# Strand and Helix Against a TIR Domain: Reading a Binder's Interface

## The surface being covered

The target is a TIR domain-containing protein from an unclassified Clostridium, and the binder covers one exposed strand edge together with the helix beside it. That surface mixes backbone groups waiting for partners, a broad tryptophan, some greasy side chains and several charges. The binder, an 80-residue miniprotein, answers with a strand and a helix of its own.

Target sequence: MIDIFLSYSSYDKFNINIMDDNLSPLSSKYNIWYYDQNSKITMEEVLEKLNYTDLFILVVSNYSLNSKYVQKEIDHAIQLTKEGQIRGLYSILIDKSIDISSDDRLPNYLKEKIFSVNSSVEISKIIEWIARDY

Starting binder sequence: MIEVNDESAEFKVSSSGRFTLEIYDKDGNLSVEFIVKAKSKEEVKEAKELLVDFASSFGFDEEEAEKELEKALEEAEKKQ

Co-folded model of the target and the binder:
């Protein structure tokens, strides 16, 4: 069973809550982890989760691109990808005002495979499609 | 542009190596966009396979998708 790290900003929480309703059917096939602010988990523990991650998927918005915590997750995920631990890096854009290909806040590693969606329902379909290849 | 069950898909290739699949819903609205950057010959091969496979996951015919993507690639090459 592969481990998926879903990185997002807490300010997109409403959209993530909708994704939770859509992601529950996938939980029998995939280990999907995302940060819950109520869990009191430390950043050190979050980065440790990345050490066992197969797929890193970033939900891209102005909130996530400006988040110091998301940036730490991105930096660690890129290093783990260079080391061969993380097998895939994907970006799912939820804010169409962003031209992700030209946005300097996002490292080039996360500009190589980009999805753009209009609704949270499509996010779960994309995650399932990505995971099927692994 | 290819169609299935009132949904449609369009493929685009830029001179900078952006391979794009756009999927439109039954109302004509852009539902999903998938973009893969490809610089090398091997990356181009992978990008083509990924886009066609993603399109087929929506029910689009693989042979039609391959033909449409190849057409877009040829058009991009003519503009170089």
């Amino acid at each position: 069973m592969i481990d998926i790290f879903l990185s997002y900003s807490s300010y997109d929480k409403f959209n993530i809550n909708i994704m939770d309703d859509n992601l529950s059917p996938l939980s029998s096939k995939y280990n999907i982890w995302y940060y819950d602010q109520n869990s009191k988990i430390t950043m050190e523990e979050v980065l440790e989760k990345l050490n066992y991650t197969d797929l890193f998927i970033l939900v891209v918005s102005n909130y996530s691109l400006n988040s110091k915590y998301v940036q730490k997750e991105i930096d660690h995920a890129i290093q783990l990808t260079k080391e061969g631990q993380i097998r895939g890096l994907y970006s799912i854009l939820i804010d169409k005002s962003i031209d992700i290909s030209s946005d300097d806040r996002l490292p080039n590693y996360l500009k190589e495979k980009i999805f753009s969606v209009n609704s949270s329902v499509e996010i779960s379909k994309i995650i399932e499609w990505i995971a099927r290849d692994y | 542009m290819i169609e299935v069950n009132d949904e449609s898909a369009e493929f685009k290739v830029s001179s900078s190596g952006r391979f794009t699949l756009e999927i439109y819903d039954k109302d004509g609205n852009l539902s999903v966009e998938f973009i893969v950057k490809a610089k090398s010959k091997e990356e181009v091969k992978e990008a083509k396979e990924l886009l066609v496979d993603f399109a087929s996951s929506f029910g689009f015919d693989e042979e039609e998708a391959e033909k449409e993507l190849e057409k877009a690639l040829e058009e991009a090459e003519k503009k170089q």

The structures and the verdicts here are all computed: each describes a predicted shift in binding, and nobody has measured it.

Binder residues 31 to 37 form a strand that pairs with the target's strand. Ser31, Glu33, Ile35 and Lys37 make backbone hydrogen bonds with target Asn118, Ser116, Ile114 and Glu112. Between them, binder Val32 rests on target Glu122, and binder Phe34 on target Phe115 and Trp129. From the binder's helix, Leu50, Asp53, Phe54 and Phe58 reach target Lys113, Trp129, Phe115, Ile126 and Lys125.

Each candidate is built on the incumbent, the best design so far, and replaces it only if it is predicted to be better.

## The loop, the strand edge and the helix face

What happens if an aromatic ring moves from helix to loop? The first candidate puts phenylalanine in place of Leu30, a loop residue just grazing target Lys96 and Asn118, and isoleucine in place of Phe54, a helix residue packed against target Phe115, Ile126 and Trp129. Predicted affinity falls sharply, and the incumbent stays. The model no longer places either new side chain with confidence. Perhaps isoleucine, smaller and not aromatic, fills the space among those target side chains less well, but the two changes came together.

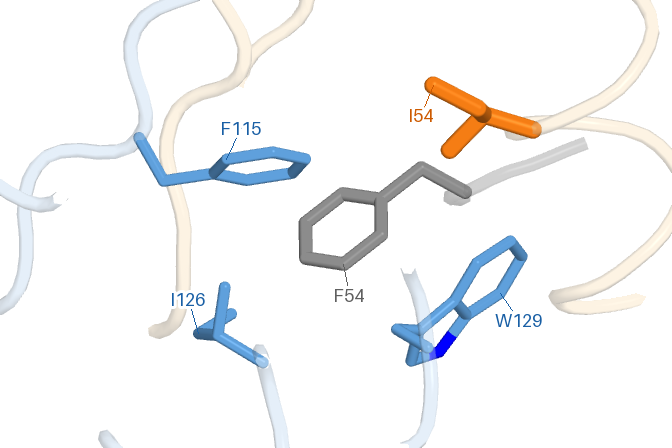
Isoleucine in place of Phe54, with target Phe115, Ile126 and Trp129; the old side chain is gray, the new one orange and the target's residues blue. Throughout, dashed lines are the polar contacts of just the one model drawn; the description keeps to bonds found in a majority of the models.

Can the strand take a new charge and a new backbone shape? This candidate has lysine in place of Glu33 and proline in place of Ile35, two strand residues whose backbones bond to those of target Ser116 and Ile114. It is a far poorer predicted binder, so the incumbent is kept. Neither residue has a confident placement any more. Proline has no backbone N–H to offer, which probably harms the strand pairing, though the lysine's share can't be separated.

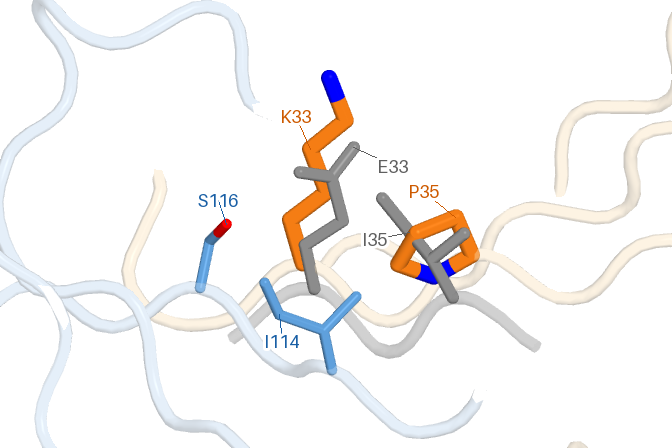
Lysine in place of Glu33 and proline in place of Ile35, with target Ile114 and Ser116.

And the loop on its own? Phenylalanine again takes the place of Leu30, with its slight touch on target Lys96 and Asn118, and nothing else changes. Predicted affinity stays about level, and the incumbent remains. Yet Phe30 now lies against target Lys96, Ser116, Val117 and Asn118, while binder Glu33 gains a salt bridge with target Lys96 and a hydrogen bond to target Ser116. The added contacts don't explain why the prediction fails to move.

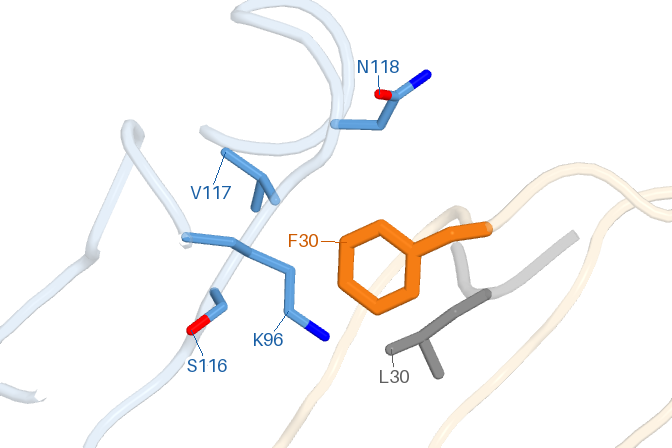
Phenylalanine in place of Leu30, with target Lys96, Ser116, Val117 and Asn118.

## Further along the helix

What does a single hydroxyl do? Tyrosine in place of Phe58 alters a helix residue that packs on target Lys125. The modelled interface improves, and this candidate becomes the incumbent. Tyr58 keeps the packing on Lys125 and adds a hydrogen bond to target Glu122. The likely reason is that tyrosine keeps the aromatic ring while giving the acidic neighbour a polar partner.

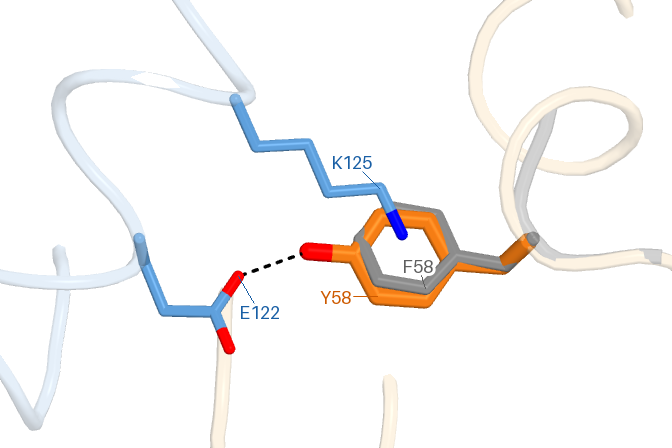
Tyrosine in place of Phe58, with target Glu122 and Lys125.

Now, how much side chain does the start of the helix need? This candidate places valine in place of Leu50, which packs on target Lys113 and Trp129, and phenylalanine in place of Tyr58, undoing the previous change. It is predicted to weaken binding greatly, so the incumbent holds. Val50 reaches only Trp129, Phe58 has no steady contact, and binder Asp53 loses its packing on Trp129, although Leu30 gains a backbone hydrogen bond to target Lys96. Valine's shorter side chain may cover less, but losing the tyrosine hydroxyl is mixed in.

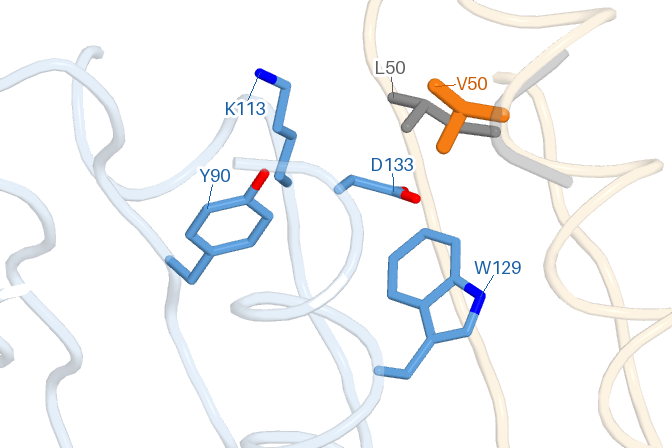
Valine in place of Leu50, with target Tyr90, Lys113, Trp129 and Asp133.

## The strand's aromatic and the helix's leucine

Is the ring at position 34 worth its bulk? The candidate pairs alanine in place of Phe34, the strand residue packed on target Phe115 and Trp129, with lysine in place of Arg18, a residue on another strand that only brushes target Ser101. Predicted affinity drops by a large margin, and the incumbent stands. Ala34 still meets Phe115 but no longer Trp129, and Lys18 has no steady contact. Alanine is probably too small to span both aromatics, though Arg18 changed as well.

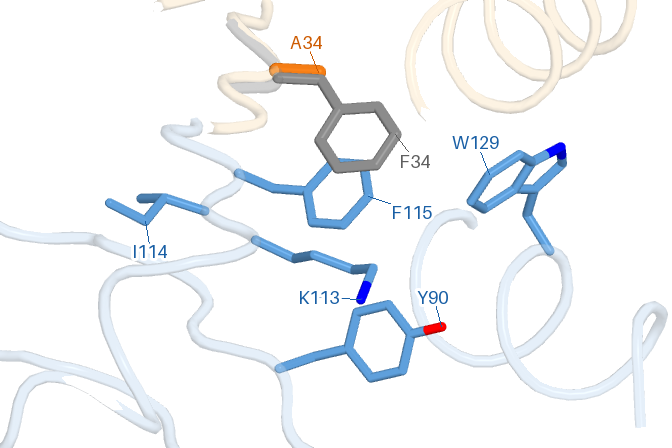
Alanine in place of Phe34, with target Tyr90, Lys113, Ile114, Phe115 and Trp129.

If rings suit this surface, would one suit position 50? Phenylalanine in place of Leu50 is the only change, at the helix residue that rests on target Lys113 and Trp129. The candidate is a poorer predicted binder, and the incumbent carries on. Phe50 touches the same two target residues, so the contact list offers no reason; the bulkier ring may simply fit less well.

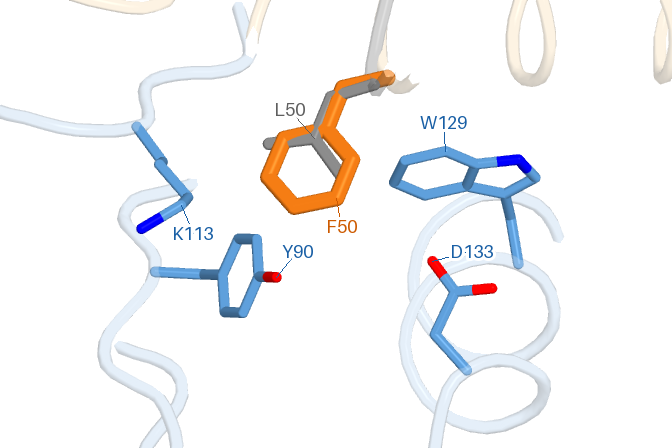
Phenylalanine in place of Leu50, with target Tyr90, Lys113, Trp129 and Asp133.

What if the strand gains a ring and the helix gives one up? Tyrosine goes in place of Glu33, whose backbone pairs with target Ser116, and serine in place of Tyr58, which bonds to target Glu122 and packs on target Lys125. The modelled interface deteriorates, so the incumbent is retained. Tyr33 keeps the backbone bond and also packs on Ser116, but Ser58 has no steady contact. Hydrogen bonds from binder Ser31 to Asn118 and from Asp53 to Trp129 disappear, while Phe34 gains target Tyr90 and Ser57 bonds to Trp129. Serine is probably too short to replace tyrosine, yet the blame can't be divided.

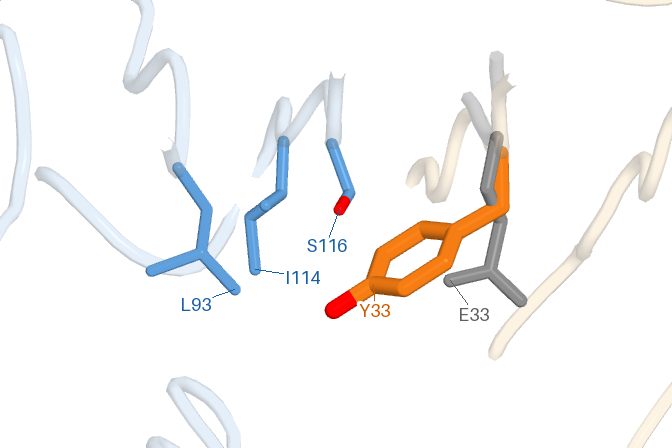
Tyrosine in place of Glu33, with target Leu93, Ile114 and Ser116.

## A charge on the helix, a charge on the strand

Does an acid belong next to another acid? Asp53, on the helix, hydrogen-bonds to and packs on target Trp129, but sits near the like charge of target Asp133. The candidate has serine in place of Asp53. Predicted affinity is essentially unchanged, and the incumbent stays. Ser53 still bonds to and packs on Trp129, and adds a hydrogen bond to target Arg132. A small polar residue seems able to do the same job, with no predicted gain from removing the charge.

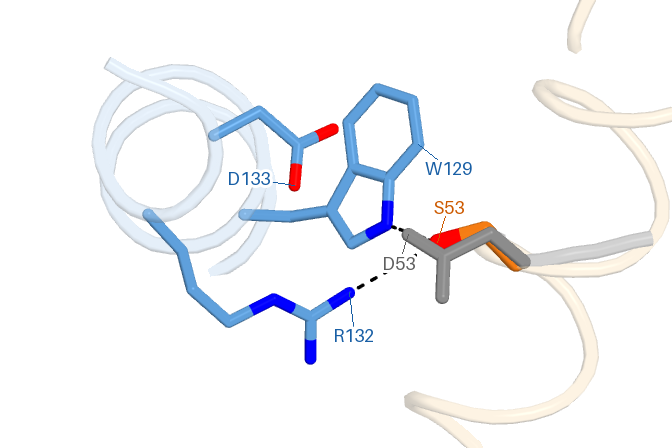
Serine in place of Asp53, with target Trp129, Arg132 and Asp133.

And is the charge at position 33 needed? Serine in place of Glu33 tests a strand residue held to target Ser116 through its backbone. The prediction barely moves, so the incumbent is left as it was. The backbone bond persists, and binder Phe34 also packs on target Lys113. The backbone probably matters more here than the acidic side chain.

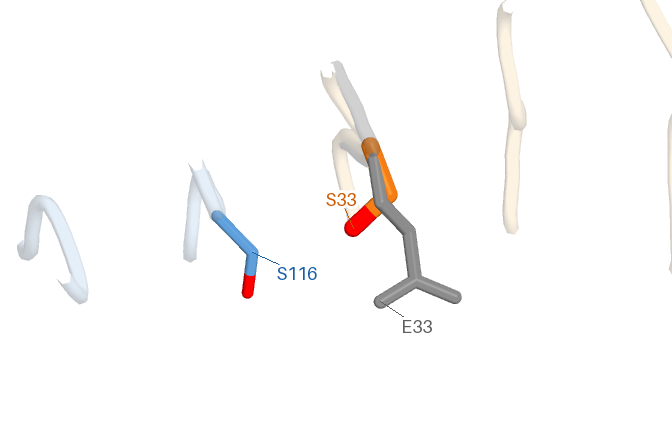
Serine in place of Glu33, with target Ser116.

## The loop leading into the strand

Would a branched side chain suit the loop? This candidate has isoleucine in place of Leu30, which grazes target Lys96 and Asn118, and alanine in place of Val36, a strand residue lightly touching target Glu112 and Lys113. It is predicted to weaken binding, and the incumbent remains. Ile30 gains a backbone hydrogen bond to Asn118, while Ala36 only brushes Glu112. The contacts don't settle which change costs more.

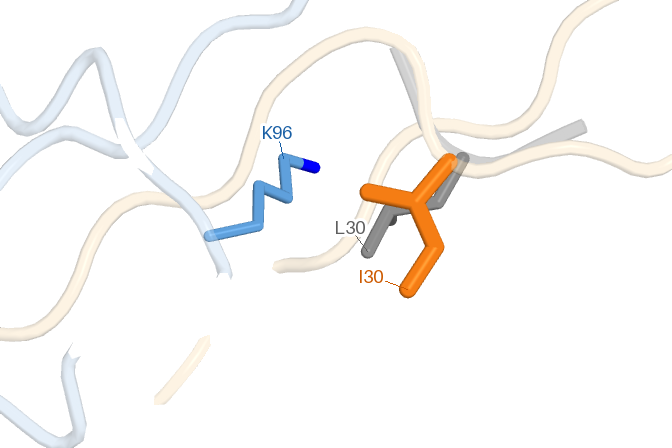
Isoleucine in place of Leu30, with target Lys96.

What about changing two neighbours, one of them a strand-pairing residue? Phenylalanine comes in place of Leu30, with its faint contact to target Lys96 and Asn118, and valine in place of Ser31, whose backbone bonds to that of Asn118. This time the candidate is a better predicted binder and becomes the incumbent, now carrying Phe30, Val31 and Tyr58. Phe30 packs on target Lys96, Ser116, Val117 and Asn118; Val31 packs on Glu122 in place of its listed backbone bond; and Phe34 adds Lys113. Greater nonpolar coverage may help. Phenylalanine alone made little difference in the earlier background, which hints at a role for valine without proving it.

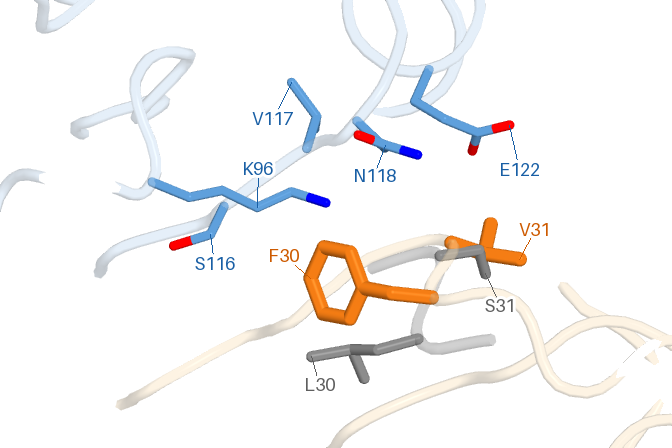
Phenylalanine in place of Leu30 and valine in place of Ser31, with target Lys96, Ser116, Val117, Asn118 and Glu122.

## The helix and a distant arginine

Can the tyrosine hydroxyl work from position 50 instead? Tyrosine stands in place of Leu50, which touches target Lys113 and Trp129, and valine in place of Tyr58, which bonds to target Glu122 and packs on target Lys125. Predicted affinity falls a long way, and the incumbent is unchanged. Tyr50 keeps only Lys113, and Val58 packs on Trp129 instead. Val31 loses Glu122, Phe34 loses Trp129, and Asp53 loses its bond to Trp129, despite new packing by Phe34 on target Tyr90 and by Val36 on Lys113. Valine can't supply the hydroxyl's hydrogen bond, but both changes may contribute.

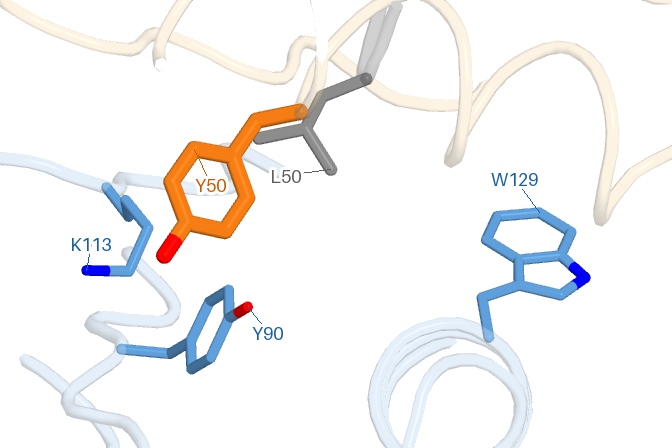
Tyrosine in place of Leu50, with target Tyr90, Lys113 and Trp129.

Does the aspartate matter more in the new background? Serine is tried once more in place of Asp53, with its bond to and packing on target Trp129 and its like-charged neighbour Asp133. Binding is predicted to be about the same, so the incumbent keeps its aspartate. Ser53 retains both Trp129 contacts, which probably explains the tolerance.

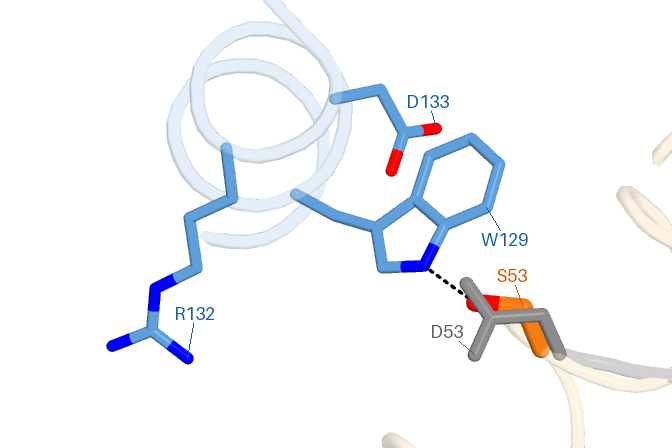
Serine in place of Asp53 in the later background, with target Trp129, Arg132 and Asp133.

What does a charge at the margin contribute? Glutamine in place of Arg18 removes one from a strand residue that merely skims target Ser101. The modelled interface neither gains nor loses noticeably, and the incumbent stays. Gln18 skims Ser101 just as lightly; with so little contact, the charge probably has little to do.

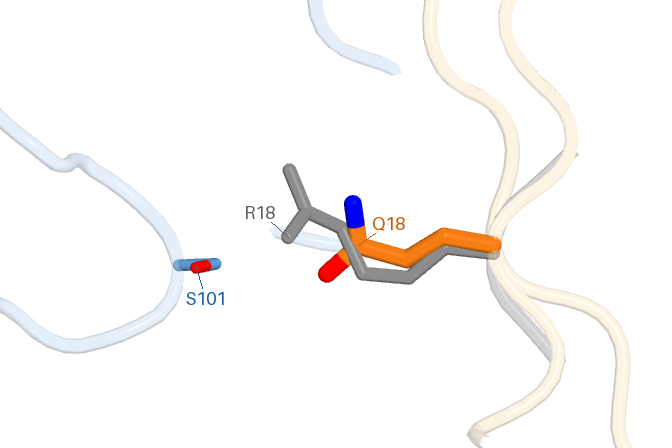
Glutamine in place of Arg18, with target Ser101.

## The middle of the strand

How far can the strand's nonpolar side chains be trimmed? Alanine sits in place of Val32, which lightly touches target Phe115, Ser116, Val117 and Ile126, and serine in place of Phe34, which packs on target Lys113, Phe115 and Trp129. The candidate is a much poorer predicted binder, and the incumbent survives. Ser34 keeps only Phe115, Ala32 brushes Ser116, Val117 and Glu122, and Leu50 loses Lys113. A new salt bridge from Arg18 to target Asp99 and backbone bonds from Phe30 and Val31 to Asn118 don't make up for it. Lost nonpolar bulk is the likely cause, shared in unknown parts.

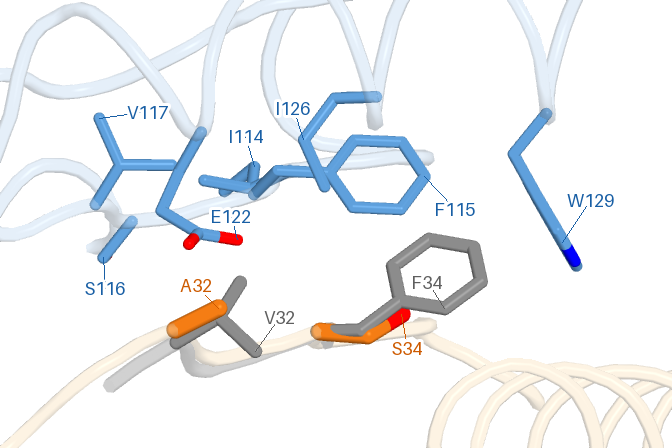
Alanine in place of Val32 and serine in place of Phe34, with target Ile114, Phe115, Ser116, Val117, Glu122, Ile126 and Trp129.

Does a still larger ring help at position 33? Tryptophan goes in place of Glu33, backbone-bonded to target Ser116, and phenylalanine in place of Leu50, packed on target Lys113 and Trp129. The pair is predicted to weaken binding, and the incumbent holds. Trp33 keeps the backbone bond without listed side-chain packing, and Phe50 keeps both its partners. Phe30 gains a backbone bond to Asn118, but Phe34 loses Lys113. Phenylalanine at position 50 was unfavorable alone, so tryptophan's own effect stays unclear.

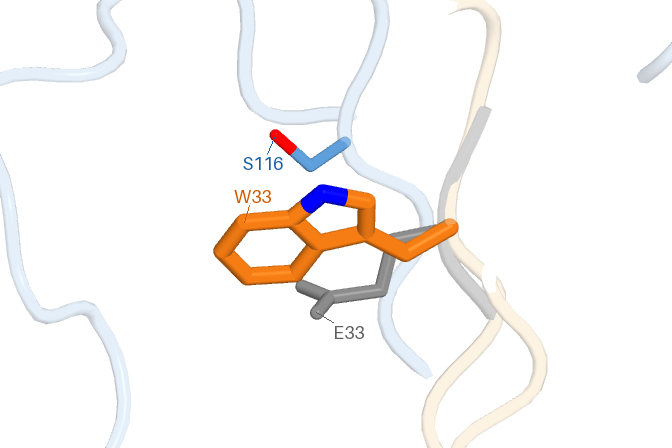
Tryptophan in place of Glu33, with target Ser116.

And if only position 34 changes? Serine in place of Phe34 acts alone on the strand residue that packs on target Lys113, Phe115 and Trp129. Predicted affinity again falls steeply, and the incumbent is kept. Ser34 holds only Phe115, and Leu50 loses Lys113; a new hydrogen bond from Glu33 to Ser116 and relief of the like charge near Asp133 don't compensate. A small polar side chain is probably a poor substitute for a large aromatic one here.

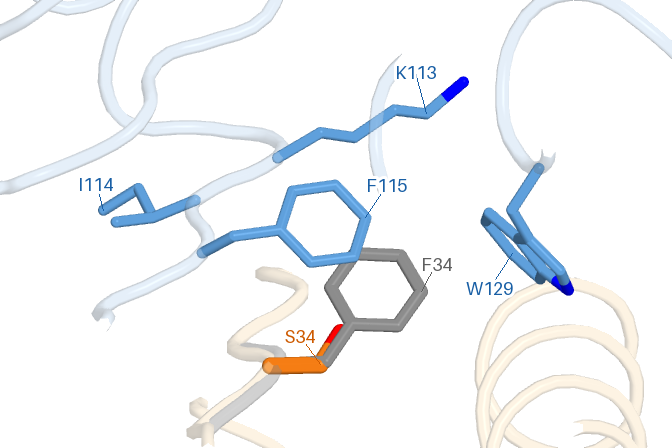
Serine in place of Phe34, with target Lys113, Ile114, Phe115 and Trp129.

## The best design and what this target wants

The overall best is therefore the incumbent with phenylalanine in place of Leu30, valine in place of Ser31 and tyrosine in place of Phe58. It is predicted to bind far better than the starting design.

Best binder sequence: MIEVNDESAEFKVSSSGRFTLEIYDKDGNFVVEFIVKAKSKEEVKEAKELLVDFASSYGFDEEEAEKELEKALEEAEKKQ

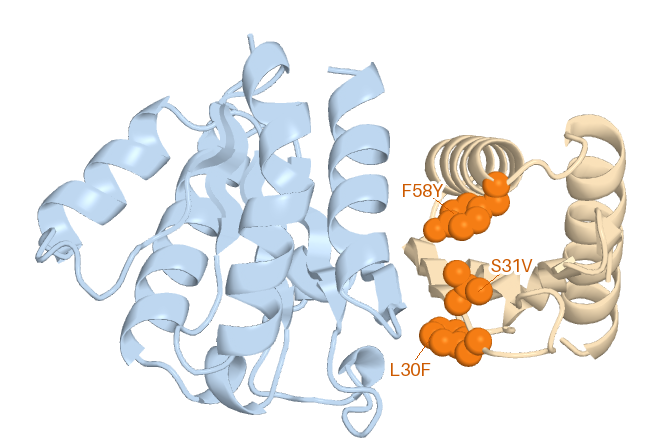
The whole complex, target pale blue and binder pale orange, with the side chains that differ from the start as orange spheres.

The predictions favor a binder strand that pairs with the target's strand through Glu33, Ile35 and Lys37, with a large aromatic at position 34 set against target Lys113, Phe115 and Trp129. Serine there is strongly unfavorable by itself, and alanine looks poor too, though it was tried alongside another change. On the helix, leucine is the best choice tried at position 50: phenylalanine is worse alone, while valine and tyrosine appear only in poor combinations. Position 58 favors tyrosine, which joins ring packing on Lys125 to a hydrogen bond with Glu122. Phe54 is best left aromatic, since its one replacement came in a much poorer pair.

At the strand's entrance, phenylalanine at 30 and valine at 31 are favored together, not proven separately. Positions 18, 33 and 53 are more forgiving: glutamine, serine and serine, respectively, leave the prediction about level. What to avoid is small or polar replacement of Phe34 and, more tentatively, proline within the pairing strand. New contacts alone are no guarantee, because several candidates gain some and are still predicted to bind no better.